Substitutions in a nanobody against the UPF0225 protein SAMN02800691_2020

The surface this nanobody covered on its target, the UPF0225 protein SAMN02800691_2020 from Pseudomonadota, ran across several strands and onto neighboring helices and loops. It mixed aromatic residues, methionines and prolines with a few charged side chains. All structures and binding effects here were computed rather than measured, so they may be mistaken.

Target sequence: MAGITAHPCACGSGATYTACCGRWHAGTPAPSAEALMRSRYSAYVLGLEDYLLATWHPSTRPASLGLATQSPKPTWLGLSVKSHENPTVDTAIVEFVARLRMGGGSAERMHEVSRFVREDGRWYYVDGDVS

Starting nanobody (VHH, 116 residues): EVQLVESGGGLVQAGGSLRLSCAASGSIKGAYMAGWYRQAPGKQRVVVASIKLDGRIDYSNSVKGRFTISRDNAKNTVYLQMNSLKPEDTAVYYCWLLEGGLEFYWGQGTQVTVSS

Predicted starting complex, target first:
Amino acid sequence: MAGITAHPCACGSGATYTACCGRWHAGTPAPSAEALMRSRYSAYVLGLEDYLLATWHPSTRPASLGLATQSPKPTWLGLSVKSHENPTVDTAIVEFVARLRMGGGSAERMHEVSRFVREDGRWYYVDGDVS
Amino acid sequence: EVQLVESGGGLVQAGGSLRLSCAASGSIKGAYMAGWYRQAPGKQRVVVASIKLDGRIDYSNSVKGRFTISRDNAKNTVYLQMNSLKPEDTAVYYCWLLEGGLEFYWGQGTQVTVSS
């Protein structure tokens, strides 16, 4: 992990991994739904399945993601957070575009408007609308 | 959580046709994209075809003009029509989905064997 700690965080925040998503991956609760979304994107890049499952709201959480056995793995090309808002103190909506490539295929842009809730002081991803 | 089950594989002579189906246990209406990969013995899994939510379709060069991907959201099923099959198309074919939350689902695969 030492090599990735000096590199820009995969989430595109402009900070290093250690100063950004690495903090949340290490166990500090993400301070906002946007920070959680960025950290979940970075977790997909790094294959951190336990982190993804732990930050998924139980009502929508899959039993597993199979990241270790995924073949081919997607090539993650970037994340752009387009907007975020808090309809209430304990709910949030984050709009993002994730770019990826599957195998030898074309680069794709996946747009999502994602819903988050805060429970017991922690933000969780619930679900979203993809376009 | 979505489970994917492929069917329609089998043994076919060169020049023949097969239609693969990929049945999802839940709605695929909101999935960003779906696709098929194949893995020949001793090789890595490679792209065959994909279909996006907006209807854009991509094919690998090796299958263009012979294979057709489609999706039926009402039946939660993705199809791969394979025509003019060649021995080099012999592989296990896997379907997959990309859902919201950047979540991928994969099927168990179906064997396609094309004899000369």

Numbering is sequential along each chain and follows no antibody scheme. Every substitution was in the binder, and each mutant was compared with the running best, initially the starting nanobody.

1. The Y32F mutant was built from the starting design and was predicted to be the stronger binder. In CDR1, Y32 had lain against target E108, R109, M110 and V130, hydrogen bonding to E108 and the R109 backbone. Phenylalanine gave up those bonds, kept the packing and reached target S131, while binder Y37 lost touch with target M102. The ring apparently mattered more on these strands than the hydroxyl, which may have been costly to bury. Y32F was carried forward.

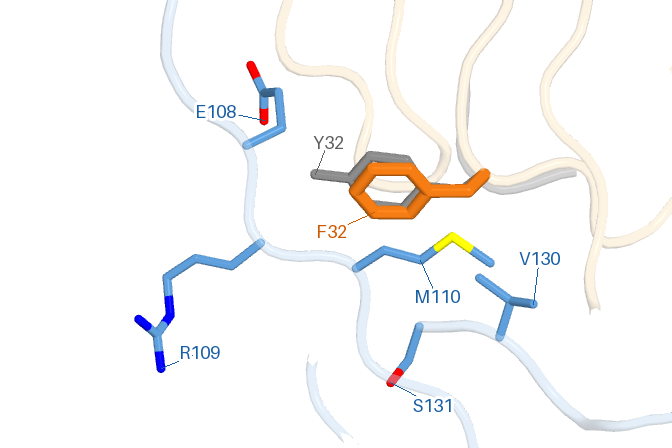
Y32F beside target E108, R109, M110 and V130, with the old side chain gray, the new one orange and target residues blue. Here and below, any dashes link polar atoms that lie close in one sampled model; the text follows the consensus of the predictions, so the two can differ.

2. With G100A, the modelled result was an improvement in binding. This CDR3 glycine had only grazed target M110, E112, Y125 and V130, whereas alanine rested on target G128. The methyl group probably filled a small gap and may also have steadied the loop. G100A joined the running best.

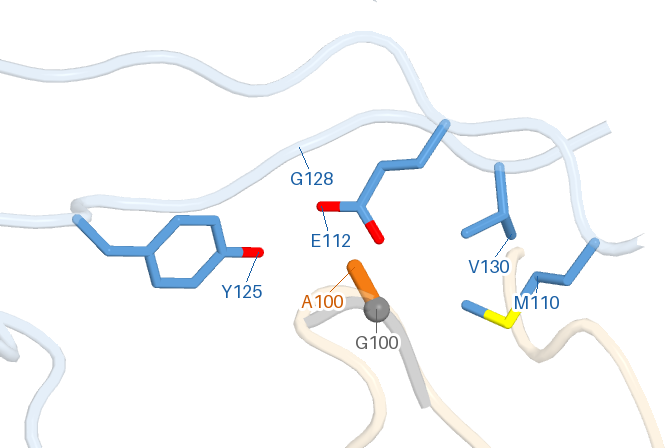
G100A among target M110, E112, Y125, G128 and V130.

3. Between the running best and M33E+A100S+E103R, the better predicted binder was the running best. Binder M33 had leaned on target E108, so glutamate there brought like charges together. Binder R56 lost its salt bridge to E108, and binder F32 came away from target E108 and R109. The new S100 and R103 kept their predecessors' contacts, making repulsion a plausible cause, though it was not isolated.

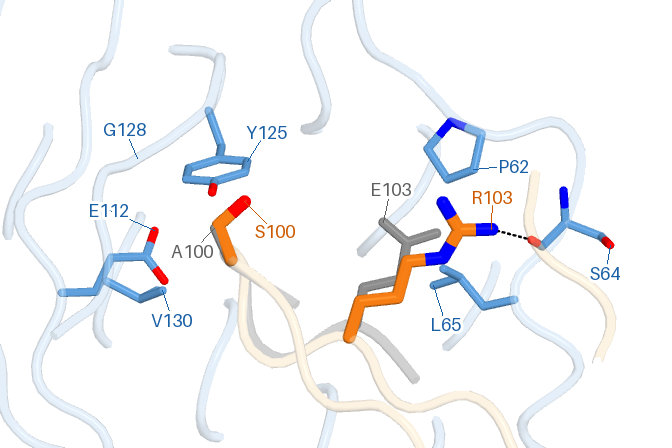
E103R and A100S with target P62, L65, Y125 and G128.

4. Predicted affinity after F32L+R56L+A100S was sharply reduced. The mutant could not be placed reliably on the target, so its contacts were unknown. It lacked both the ring that had covered target M110 and V130 and the positive charge paired with target E108, and either loss could have contributed.

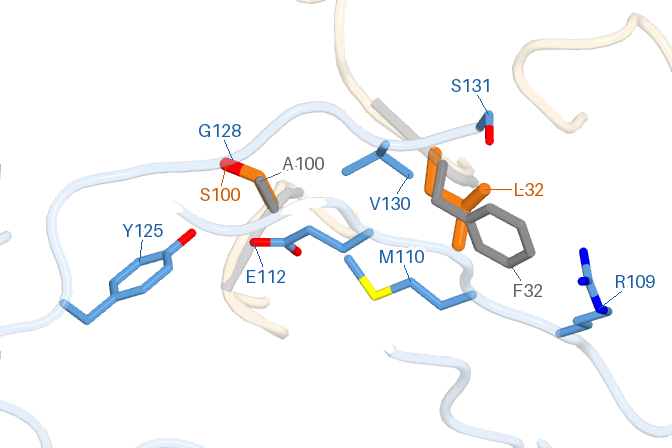
F32L and A100S with target R109, M110, G128 and V130.

5. The G101D mutant came out as the weaker binder in the prediction. The backbone of binder G101 had hydrogen bonded to target Y44, E112 and Y125. Aspartate added a salt bridge to target R40 and extra packing, but the Y125 bond disappeared. Binder L102 also left target F96, and binder F32 and E103 lost some packing. Fitting in a side chain seemingly cost more than the salt bridge returned.

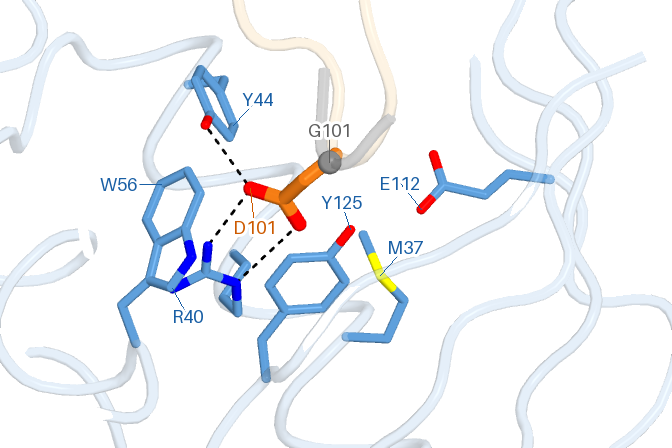
G101D among target R40, Y44, W56, E112 and Y125.

6. Taking on K52I+L53I+R56K improved computed binding. In CDR2, K52 and R56 had both formed salt bridges with target E108. Afterward, I52 lay against that glutamate while K56 both touched it and paired with its charge. Binder I53 kept target S131 but not V130, and framework V47 gained contact with target G103. A single well-placed cation may have been enough, although no substitution could be credited alone. All three were kept.

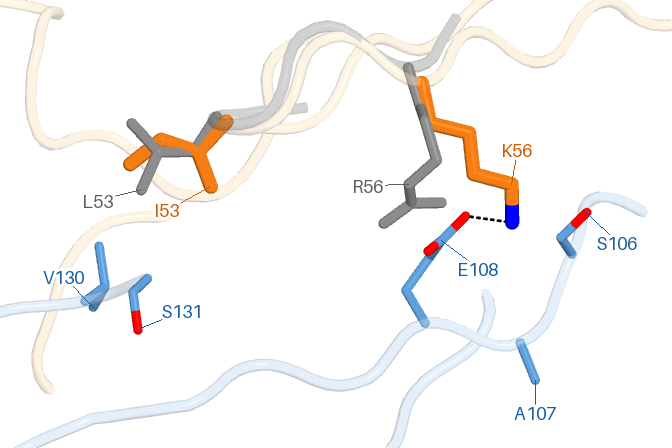
L53I and R56K near target E108, V130 and S131.

7. Of the running best and G30S+G101K+L102G, the prediction favored the running best by far. No dependable bound arrangement emerged. Binder G30 had been peripheral, but L102 had occupied a hydrophobic pocket formed by target Y41, Y44, W76, F96 and M110. Emptying that pocket while adding a lysine next door probably undermined the fit of CDR3.

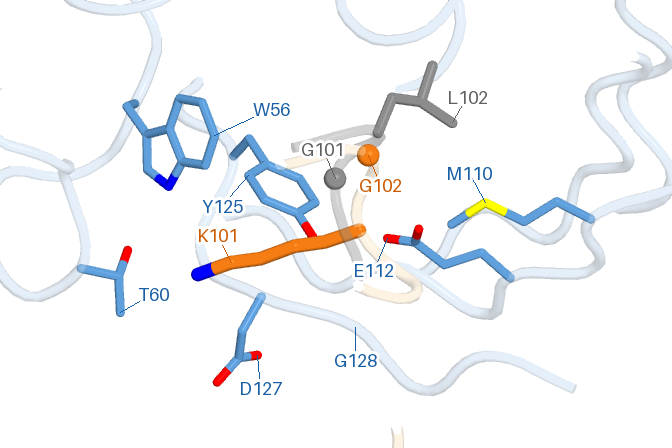
L102G and G101K, overlaid on the earlier design's pose, with target W56, M110, E112 and Y125.

8. Expected affinity after L102F was essentially unchanged. Phenylalanine met the same pocket residues as leucine and added target A98. Meanwhile, binder L98 lost target L100, binder F104 lost target W76, and binder Y37 lost its hydrogen bond to the target S71 backbone. The larger ring seemed to fit at its neighbors' expense, and leucine stayed.

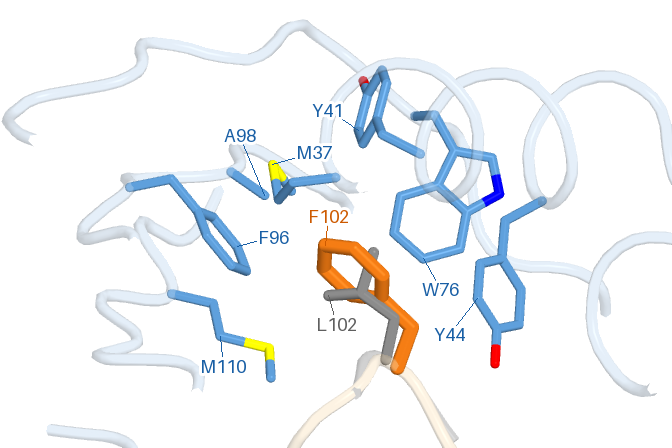
L102F among target Y41, Y44, W76, F96 and A98.

9. Built from the running best, W96S+G101R+F104I was modelled as a much weaker binder. Binder W96 had rested on target M102, which serine scarcely reached. Binder I104 held target P74 and M102 but lost W76. The new R101 preserved the backbone hydrogen bonds, and the framework gained contacts. Loss of the aromatic rings, the bulk of arginine, or both could have been responsible.

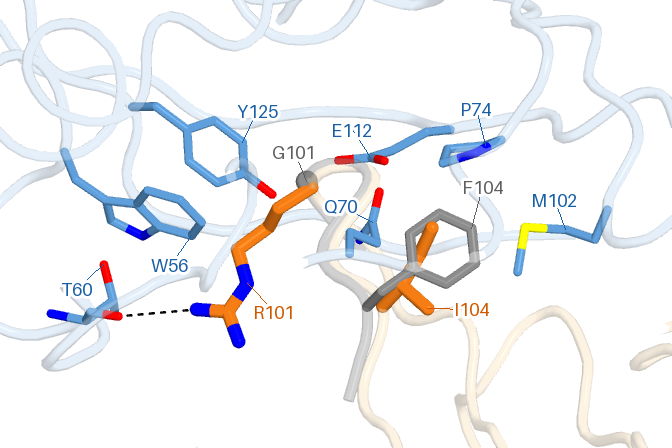
G101R and F104I with target W56, P74, M102 and Y125.

10. With L98G, the predicted result was a large loss of binding. This CDR3 leucine had covered target L100 and M110, while glycine only brushed M110. The binder shifted, making new contacts elsewhere but pulling its F32 off target E108, R109 and M110. The leucine therefore appeared to help position CDR1 as well as bury hydrophobic surface.

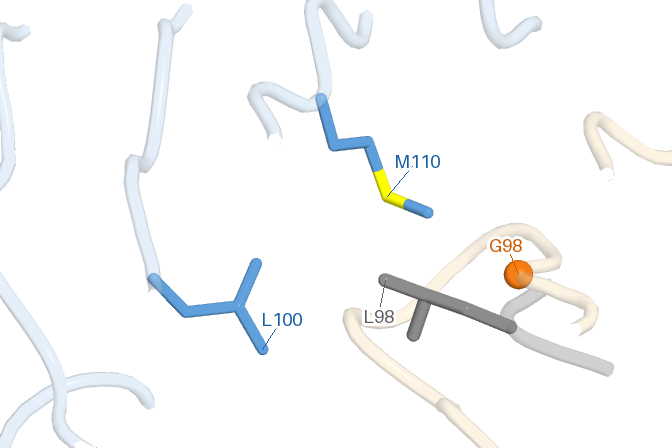
L98G beside target L100 and M110.

11. Between the running best and E103L, neither was clearly the better predicted binder. Binder E103 had lain along target W56, P62 and L65 without a salt bridge, and leucine retained W56 and P62. That suggested the charge contributed little. Glutamate remained.

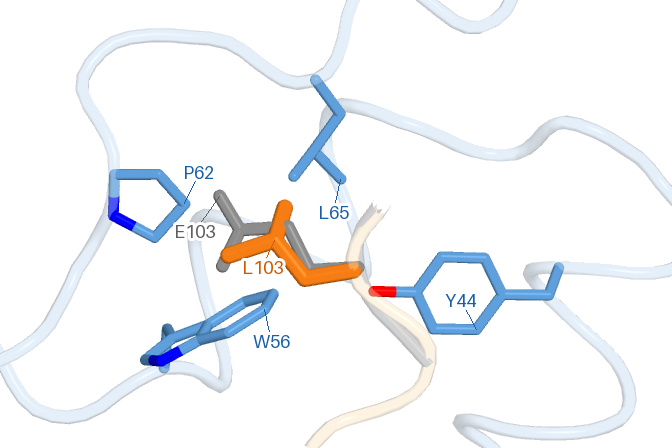
E103L beside target Y44, W56, P62 and L65.

12. Computed affinity after F32Y+L102Y+F104Y fell steeply, and no trustworthy complex was obtained. Each substitution brought a hydroxyl to a packed position. F32Y reversed an earlier gain, and the pocket around binder L102 may have had no room or partner for a phenol, but the effects could not be separated.

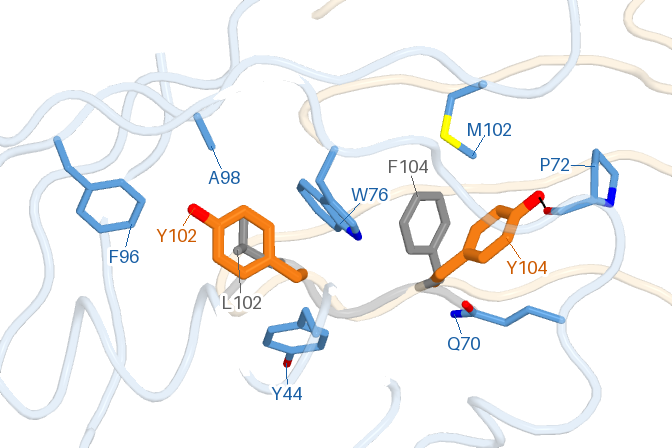
L102Y and F104Y with target Y44, W76, F96 and M102.

13. The L102E mutant was predicted to be a far weaker binder, with no well-defined position on the target. Here the residue facing target Y41, Y44, W76, F96 and M110 was changed alone. Burying a carboxylate means stripping away its water, which likely explained why the pocket accepted leucine and phenylalanine but not glutamate.

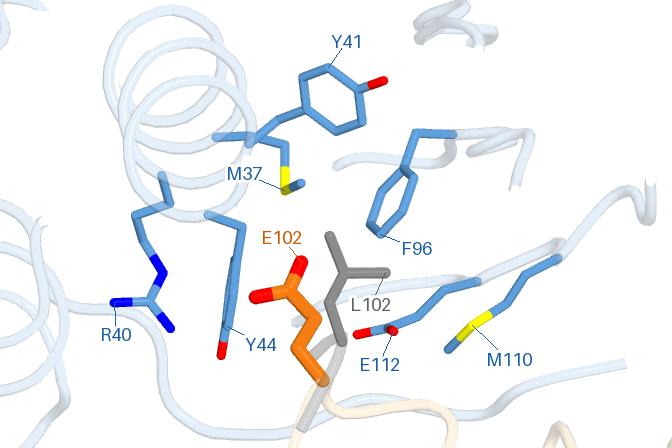
L102E, overlaid on the earlier design's pose, with target Y41, Y44, F96 and M110.

14. Adding G30D+I52L+E103K brought no appreciable change in modelled binding. Binder D30 still only skimmed target V130, binder L52 still touched target E108, and binder K103 kept target W56, P62 and L65. Tolerance of this charge reversal fitted the idea that position 103 worked mainly through its carbon chain. None was retained.

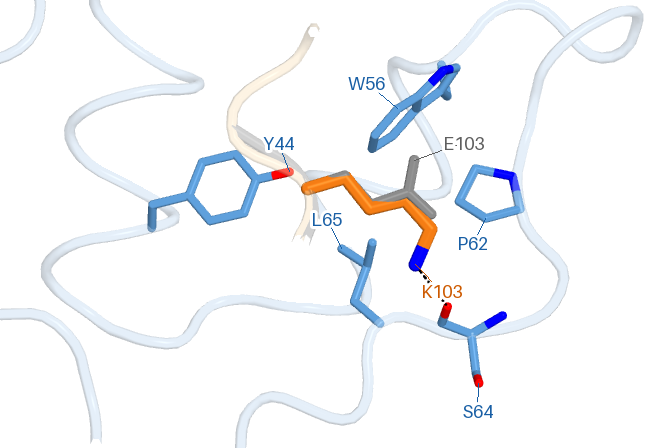
E103K near target W56, P62, S64 and L65.

15. Of the running best and G101Y, the running best was expected to bind far better. Tyrosine packed widely, including against target M37, R40 and F96, and hydrogen bonded to the M37 backbone. As with aspartate, however, the backbone bond to target Y125 vanished and binder L102 lost target F96. The added contacts apparently could not make up for disturbing the loop's fit.

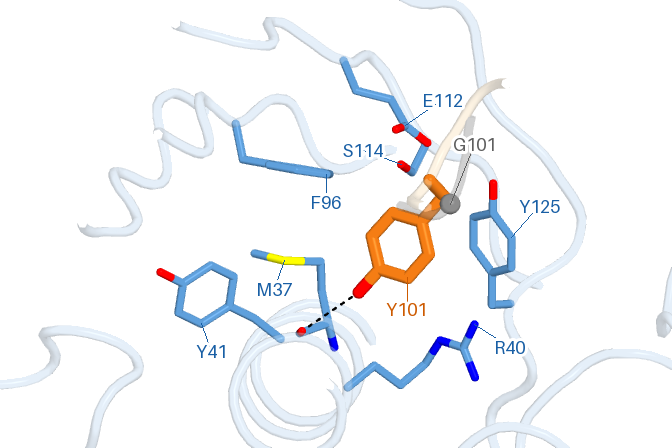
G101Y among target M37, R40, F96, E112 and Y125.

16. Predicted affinity after F32W+L98V+E99Q was greatly reduced. Tryptophan kept the phenylalanine's contacts and added target L100 and a hydrogen bond to the target R109 backbone, while binder position 99 stayed marginal. Binder V98 lost target L100 and hardly reached M110, and binder L102 lost target F96. Given L98G, the shorter side chain at 98 was a reasonable suspect, though unproven.

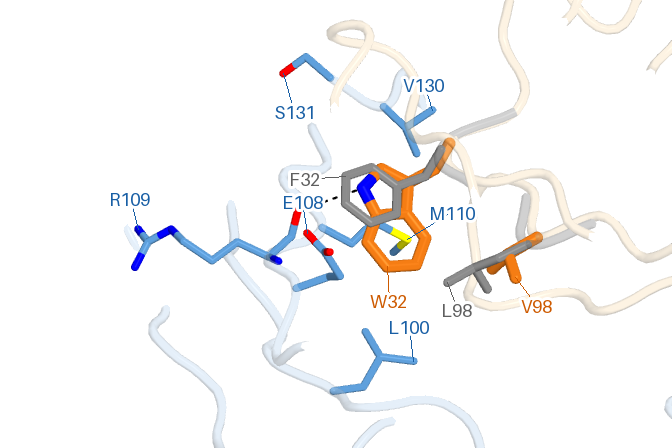
F32W and L98V with target L100, R109, M110 and V130.

17. The K56D+A100S+L102F mutant was computed to be the weaker binder. Binder D56 lost the salt bridge to target E108 and found no stable partner. Binder S100 gained a hydrogen bond to the target G128 backbone, and binder F102 extended to target M37 and A98. Since L102F alone had been neutral, the lost charge pair was a likely cause, although A100S could not be excluded.

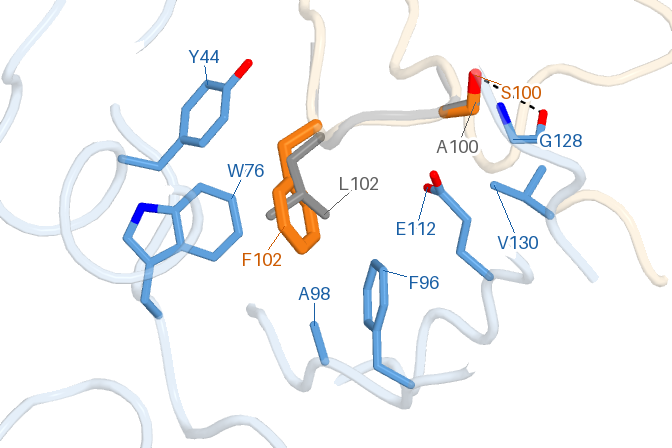
L102F and A100S with target Y44, W76, F96 and G128.

18. With F32V, the prediction was a severe loss of binding, and the mutant had no convincing placement. Short, branched valine presumably could not span target E108, R109, M110 and V130 as a flat ring had.

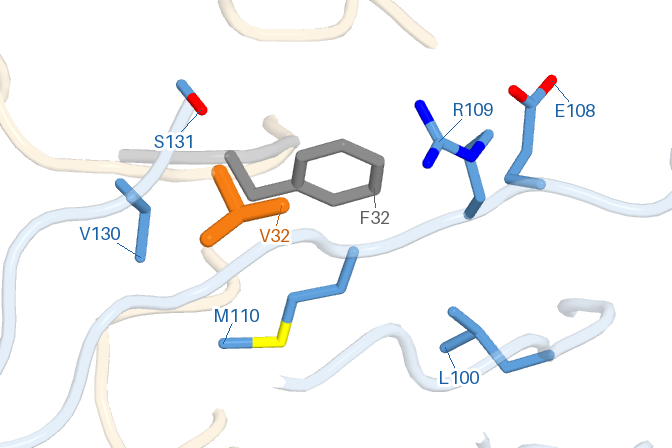
F32V beside target E108, R109, M110 and V130.

The best design overall was mutant 6, carrying Y32F+K52I+L53I+R56K+G100A. It was predicted to bind far better than the starting nanobody, and its interface was modelled with confidence.

Final sequence: EVQLVESGGGLVQAGGSLRLSCAASGSIKGAFMAGWYRQAPGKQRVVVASIIIDGKIDYSNSVKGRFTISRDNAKNTVYLQMNSLKPEDTAVYYCWLLEAGLEFYWGQGTQVTVSS

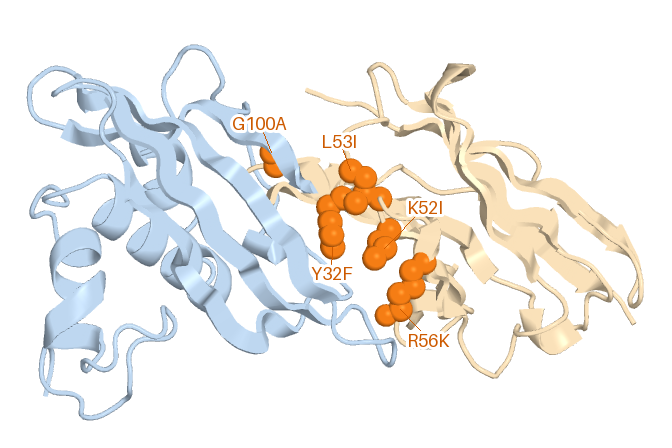
The whole final complex, with the target pale blue, the binder pale orange and side chains changed from the start as orange spheres.

For this target, the predictions favored a closely fitted, largely hydrophobic CDR3. That meant leucine at binder position 98 over target L100 and M110, alanine at 100 against target G128, and glycine at 101 with its backbone bonded to target Y44, E112 and Y125. Position 102 needed a hydrophobic side chain, with leucine and phenylalanine about equal. Binder W96 and F104 covered target M102 and looked worth keeping, though neither was changed alone.

Outside CDR3, the predictions favored phenylalanine at binder position 32 and, as a set, isoleucines at 52 and 53 with a lysine at 56 facing target E108. Binder positions 30 and 103 appeared tolerant. The changes to avoid were shrinking 32 or 98, adding a side chain such as aspartate or tyrosine at 101, burying a charge at 102 and, less certainly, placing more acidic residues near target E108.